# Substitutions in a nanobody against desulfoferrodoxin

Target, desulfoferrodoxin from Clostridia: MELKFYVCEHCGNMVEMVKSSGVPMMCCGQKMTEIIPGTVDAAREKHVPVYEVNGNAVLVRVGAVEHPMQDVHYIEWIALQTRQGVQRKALKPGEKPEASFALCEGDEVVAAYAYCNLHGLWKA

Starting nanobody: QVQLVESGGGLVQAGGSLRLSCAASGFILSAFTAAWYRQAPGKEREWVAAINKDGSSTKYADSVKGRFTISRDNAKNTVYLQMNSLKPEDTAVYYCYVFLYGAYWGQGTQVTVSA

Co-folded model of the target and the binder:
Amino acid sequence: MELKFYVCEHCGNMVEMVKSSGVPMMCCGQKMTEIIPGTVDAAREKHVPVYEVNGNAVLVRVGAVEHPMQDVHYIEWIALQTRQGVQRKALKPGEKPEASFALCEGDEVVAAYAYCNLHGLWKA
Amino acid sequence: QVQLVESGGGLVQAGGSLRLSCAASGFILSAFTAAWYRQAPGKEREWVAAINKDGSSTKYADSVKGRFTISRDNAKNTVYLQMNSLKPEDTAVYYCYVFLYGAYWGQGTQVTVSA
Repeated sequence: MELKFYVCEHCGNMVEMVKSSGVPMMCCGQKMTEIIPGTVDAAREKHVPVYEVNGNAVLVRVGAVEHPMQDVHYIEWIALQTRQGVQRKALKPGEKPEASFALCEGDEVVAAYAYCNLHGLWKA
Repeated sequence: QVQLVESGGGLVQAGGSLRLSCAASGFILSAFTAAWYRQAPGKEREWVAAINKDGSSTKYADSVKGRFTISRDNAKNTVYLQMNSLKPEDTAVYYCYVFLYGAYWGQGTQVTVSA
């Protein structure tokens, strides 16, 4: 049920594993490395996403304390995992570290993810 | 495989200058933001400066603004920290930092600024 993300340590390509066969993914002649949420030592209050559900709208903010959105240090994207699927929104420096999502009928939130270019993947 | 090697540290008198280098190998440095951190004895490691992928944007800690300049030469897979007008409080081990799948640090280079 948890979303799985991988990175190439040589070139920086990042992918999400939509379906796993158990065979390692290769990039640049080497195995891609799984990115594990919450493993980087950094301020949790700025990185762990928070979200609120209002009807069929979900607002995800990163985090309880607003994360910087500078060219050198920002949240690159936010993903929302629901029972029916996954939505992902890319962010740019200068934007607010937040994203709005819509739920289809009968759907519900499972988890929210955020990726910081300096401090990695975080999950709530 | 991923390696960051700092060099250029040493002993310098207050008011002097040093240039630190961070040579990267095993990965394409231009794909990542790079940073310098420092750690003085008995203190926590603190951020000093950062530079984005193509070098078009930089940011500095307040304590070093106007004195330190971060730069990168992506063709040489290297990041630099030019340190001018050095003060005794700049004495620390300086670390190069890149985030790939987790935090990668160099082994550090000692900078000692004498009064």

The site combines target strands and loops. Initially, the nanobody's CDR1 meets target H10, C11, G12, V72, N117 and L118, while CDR2 meets Q70 to V72. CDR3 reaches V7, E9, T33, V40, Y115 and L118 to G120. Numbering is sequential along each chain, not by an antibody scheme.

All structures here are predicted, and the binding outcomes are computed from them rather than measured. Each candidate is compared with its parent, the best design up to that point.

## F32R

What happens when arginine replaces phenylalanine in CDR1?

Result: The predicted effect is positive. Binder F32 rested against target G12, whereas R32 hydrogen-bonds to the backbone of C8, E9 and H10. Its long, donor-rich side chain plausibly suits this exposed backbone. Binder T33 also gains a bond to the target V72 backbone, while binder Y101 loses target V7. This candidate becomes the parent.

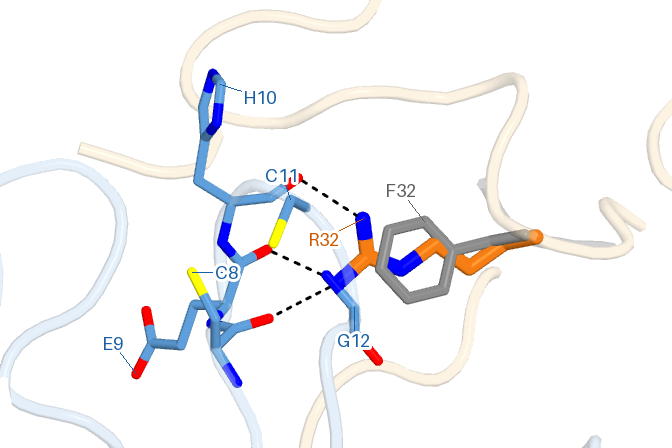
F32R beside target C8 to G12, with the old side chain gray, the new one orange and target residues blue. The close-ups each come from a single predicted structure, whose polar contacts are dashed; the text follows the consensus of the predictions, so the two can differ.

## T33G

How does glycine fare at this CDR1 position?

Result: The predicted effect is strongly negative. Binder T33 lay against target V72 and L118 and hydrogen-bonded to N117 and the V72 backbone. Glycine yields no reliable pose, perhaps because it empties that space and loosens the loop.

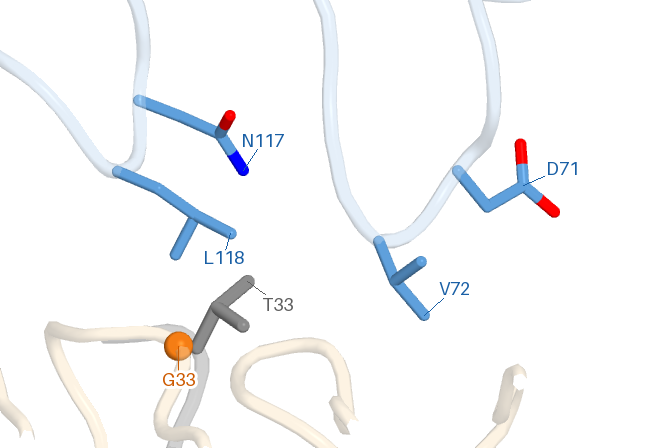
T33G with target D71, V72, N117 and L118.

## R32I

What does a branched hydrocarbon do at binder position 32?

Result: Here the predicted effect is negative. Isoleucine cannot reproduce arginine's bonds to the target backbone and finds no lasting contact. Binder T33 also loses its bond to target V72.

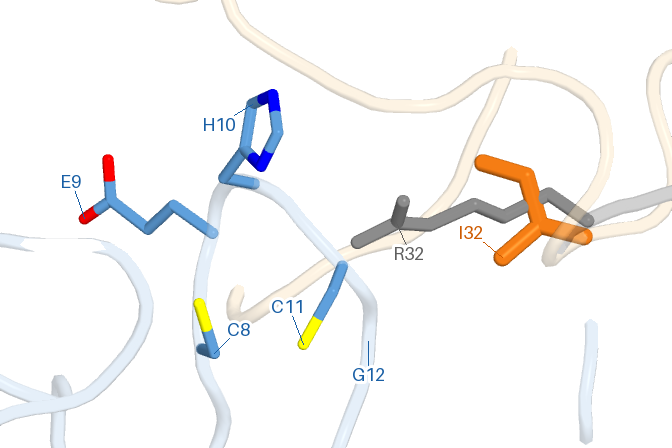
R32I with target C8 to G12.

## R32Y

How does tyrosine compare there?

Result: It has a negative predicted effect. Binder Y32 bonds to the backbone of target E9 and G12 instead of C8, E9 and H10, and binder T33 again loses its V72 bond. Backbone hydrogen bonding alone is evidently not enough.

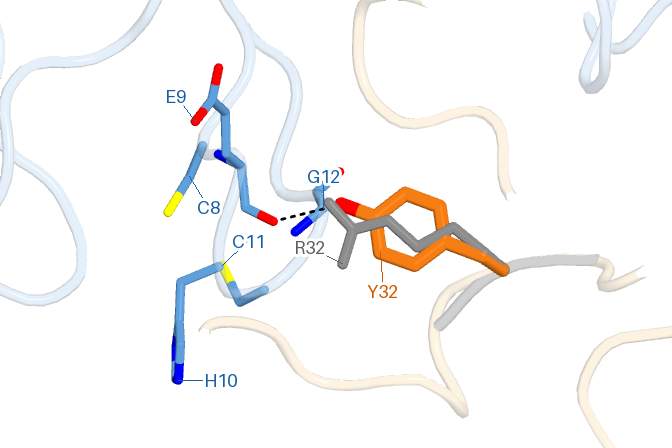
R32Y with target C8 to G12.

## A50E

What follows from placing an acid in CDR2?

Result: The predicted effect is strongly negative. Binder A50 sat against target V72, and the glutamate candidate has no dependable pose. A larger, charged group probably fits poorly against this nonpolar residue.

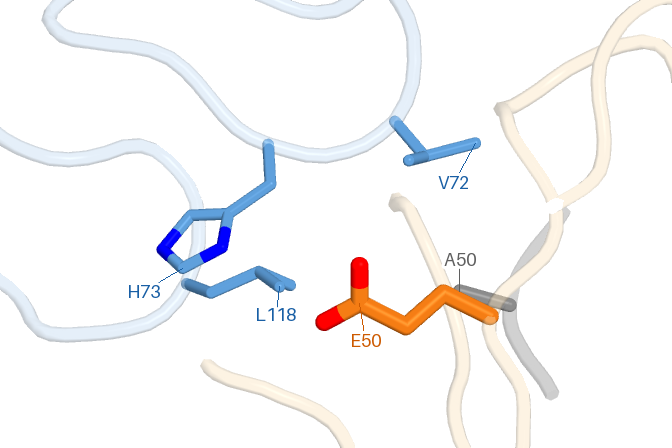
A50E with target V72, H73 and L118.

## L100Y

How does CDR3 respond to an aromatic ring here?

Result: The substitution has a large negative predicted effect. Binder L100 only grazed target V7, E9 and Y115, yet tyrosine leaves the pose uncertain. Those light contacts do not explain the loss, though crowding is possible.

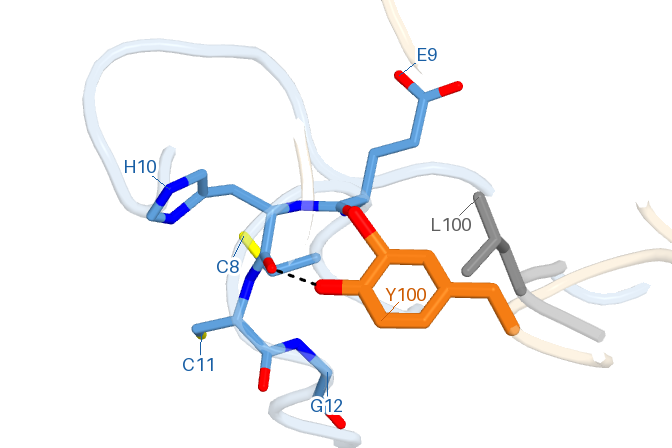
L100Y with target C8 to G12.

## I51Y

What about tyrosine at position 51 of CDR2?

Result: The predicted effect is sharply negative. Binder I51 merely brushed target V72, and no convincing pose emerges with tyrosine. This position usually points into the nanobody's core, so the ring may disturb the loop's support.

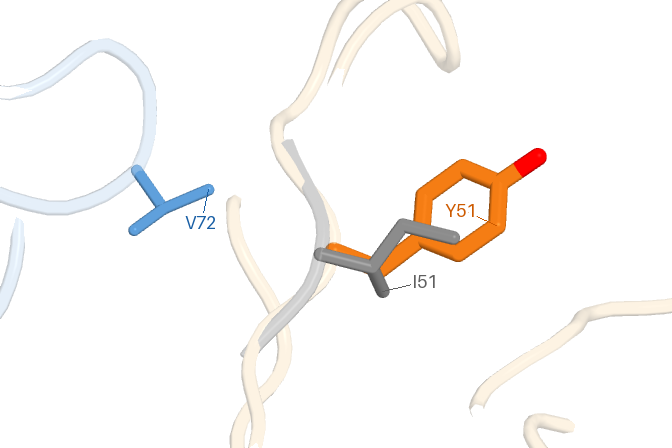
I51Y with target V72.

## A31K/G102R

What do basic residues in CDR1 and CDR3 do together?

Result: Their joint predicted effect is positive. Binder K31 lies against target C11, which alanine scarcely reached, possibly using its long hydrocarbon stem. Neither glycine nor arginine at binder 102 holds a steady contact. Binder Y104 regains the hydrogen bond to target E9 seen at the start. Neither substitution can be credited separately, and both pass to the new parent.

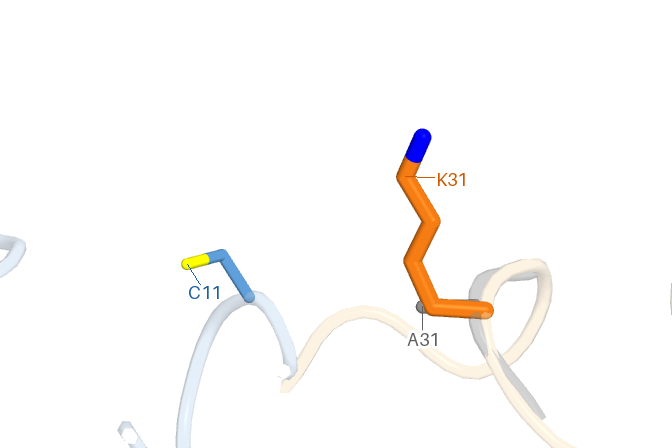
A31K with target C11.

## Y101S

What happens when a CDR3 tyrosine shrinks to serine?

Result: The predicted effect is positive. Binder S101 keeps tyrosine's packing against target E9 and T33 and adds hydrogen bonds to E9 through both backbone and side chain. The small hydroxyl residue probably lets the loop meet the acid more closely. This candidate is the new parent.

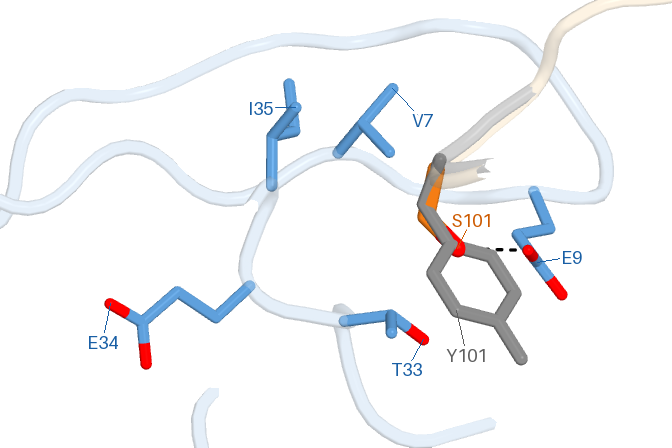
Y101S with target V7, E9, T33, E34 and I35.

## F27Y

How does an added hydroxyl play out in CDR1?

Result: Its predicted effect is negative. Either ring at binder 27 lies against target H10, but with tyrosine, binder R32 loses its bond to the target E9 backbone. The hydroxyl may shift the loop.

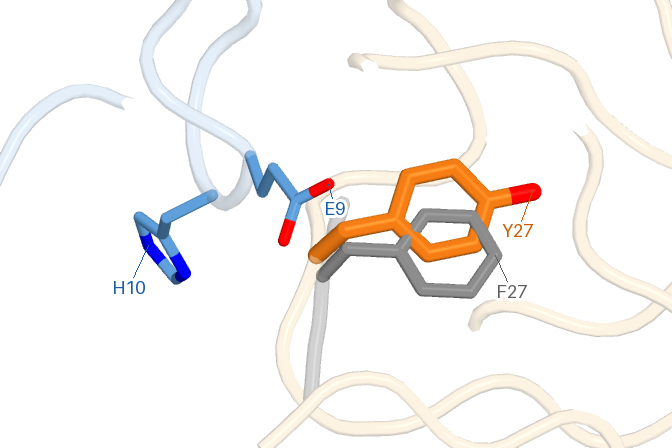
F27Y with target E9 and H10.

## R32W/T33N

How do tryptophan and asparagine fare side by side in CDR1?

Result: Together they have a negative predicted effect. Binder W32 trades bonds to the target C8 and E9 backbone for packing against V7, E9 and G12. Binder N33 bonds to the target V72 backbone but gives up threonine's packing on V72 and L118 and its N117 bond. Binder N52 gains a bond to target D71, while binder A50 loses V72. The cost cannot be assigned to either substitution alone.

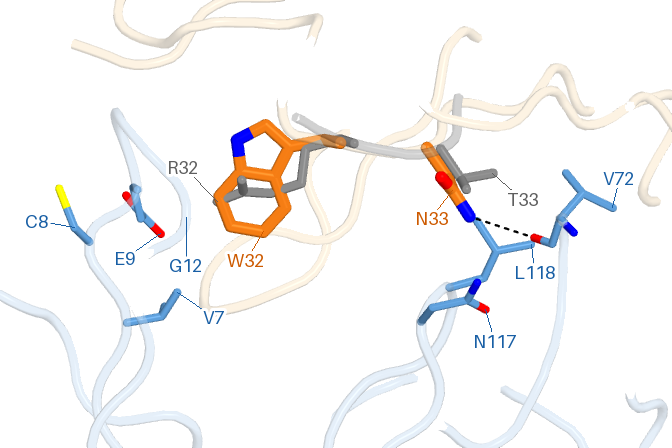
R32W/T33N with target V7, C8, E9, G12, V72, N117 and L118.

## T33V

What if a methyl replaces the hydroxyl of binder T33?

Result: The predicted effect is neutral, and the parent stays. Similarly shaped valine still nestles against target V72 and L118 without the N117 bond, suggesting that shape matters more than the hydroxyl. Binder S57 gains a bond to target D71, and binder N52 loses contact with V72.

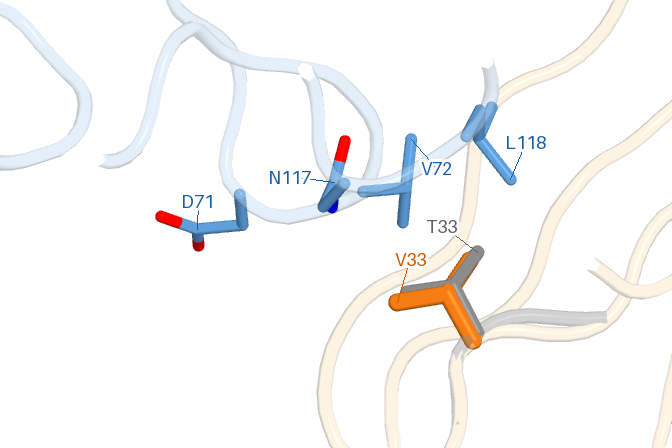
T33V with target D71, V72, N117 and L118.

## I51V

What comes of shortening binder I51?

Result: The predicted effect is negligible, so I51 is kept. Both residues only skim target V72. Unlike tyrosine, valine probably preserves the compact packing beneath CDR2.

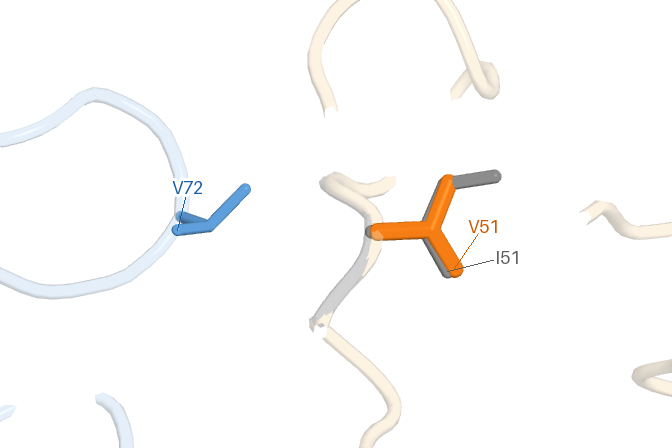
I51V with target V72.

## A50E/S101D

What do acids in both CDR2 and CDR3 bring?

Result: The predicted effect is strongly negative. No trustworthy pose remains to replace binder A50's contact with target V72 or binder S101's bonds to target E9. Aspartate might repel E9, but A50E alone was already very costly, so the contribution of S101D is unknown.

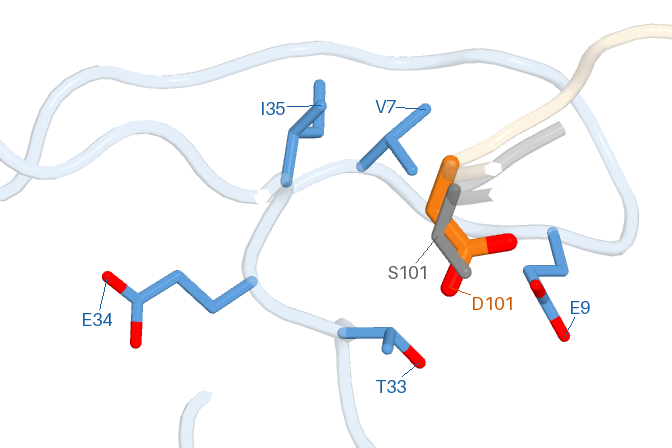
S101D laid onto the parent's pose, with target V7, E9, T33, E34 and I35.

## T33L

How does leucine compare with binder T33?

Result: The predicted effect is negative. Leucine still meets target V72 and L118 but lacks the N117 bond. Binder R32 loses its bond to target E9, binder N52 its V72 contact and binder F99 its L118 contact. Since valine tolerates losing the N117 bond, extra bulk is the likelier cause.

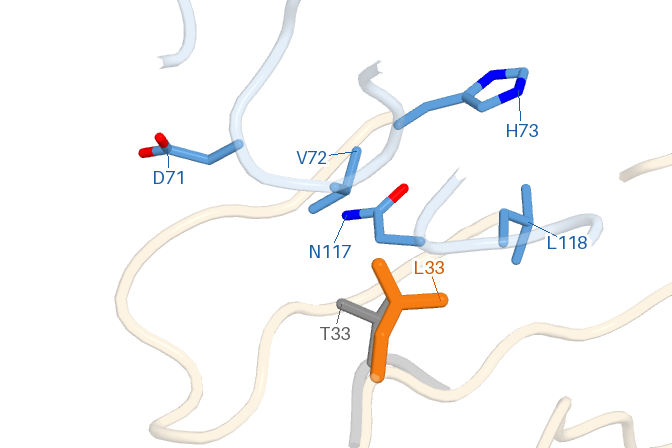
T33L with target D71, V72, H73, N117 and L118.

## R32F

What happens when phenylalanine returns to binder position 32?

Result: The predicted effect is neutral, and R32 stays. Packing against target C11 and G12 replaces bonds to the C8 and E9 backbone. Arginine's earlier advantage may depend on the surrounding residues, which have since changed; the contacts do not settle why.

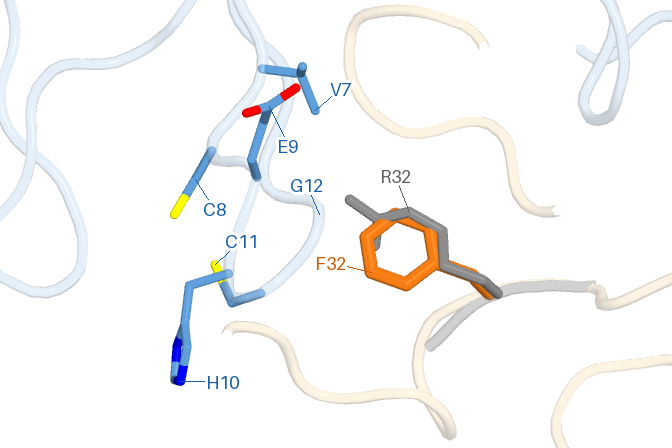
R32F with target V7 to G12.

## The resulting design

The best design carries A31K/F32R/Y101S/G102R. Its modelled interface is confident, and the predicted effect relative to the start is strongly positive.

Final nanobody: QVQLVESGGGLVQAGGSLRLSCAASGFILSKRTAAWYRQAPGKEREWVAAINKDGSSTKYADSVKGRFTISRDNAKNTVYLQMNSLKPEDTAVYYCYVFLSRAYWGQGTQVTVSA

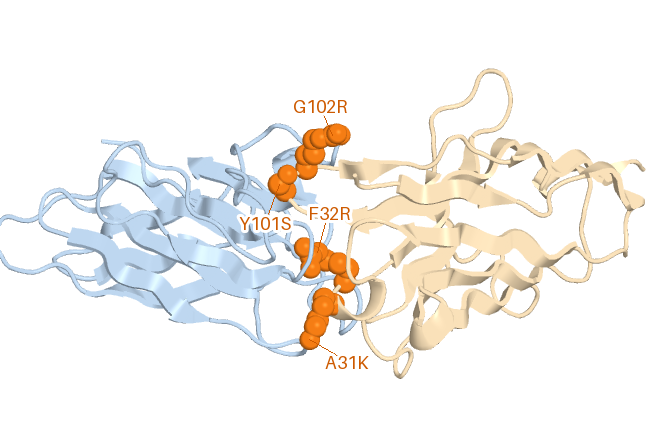
The final complex, with the target pale blue, the binder pale orange and side chains that differ from the start as orange spheres.

## What this target wants

Along target C8 to G12, the predictions favor arginine at binder 32, with phenylalanine comparable in the final setting. Binder F27 and I28 cover target H10, and I28 and K31 meet C11. K31 is supported only together with R102.

At target V72 and L118, the predictions favor compact side chains: threonine or valine at binder 33 and alanine at 50, backed by isoleucine or valine at 51.

At target E9, they favor a small hydrogen-bonding serine at binder 101, alongside L100 and Y104. Binder F99 lies against target I35, V40, Y115 and L118 to G120, while binder Y97 and framework Y37 bond to L118 and H119 respectively. These aromatics appear to support the interface, though none was varied.

The predictions argue against glycine or leucine at binder 33, isoleucine or tyrosine at 32, glutamate at 50, and tyrosine at 27, 51 or 100.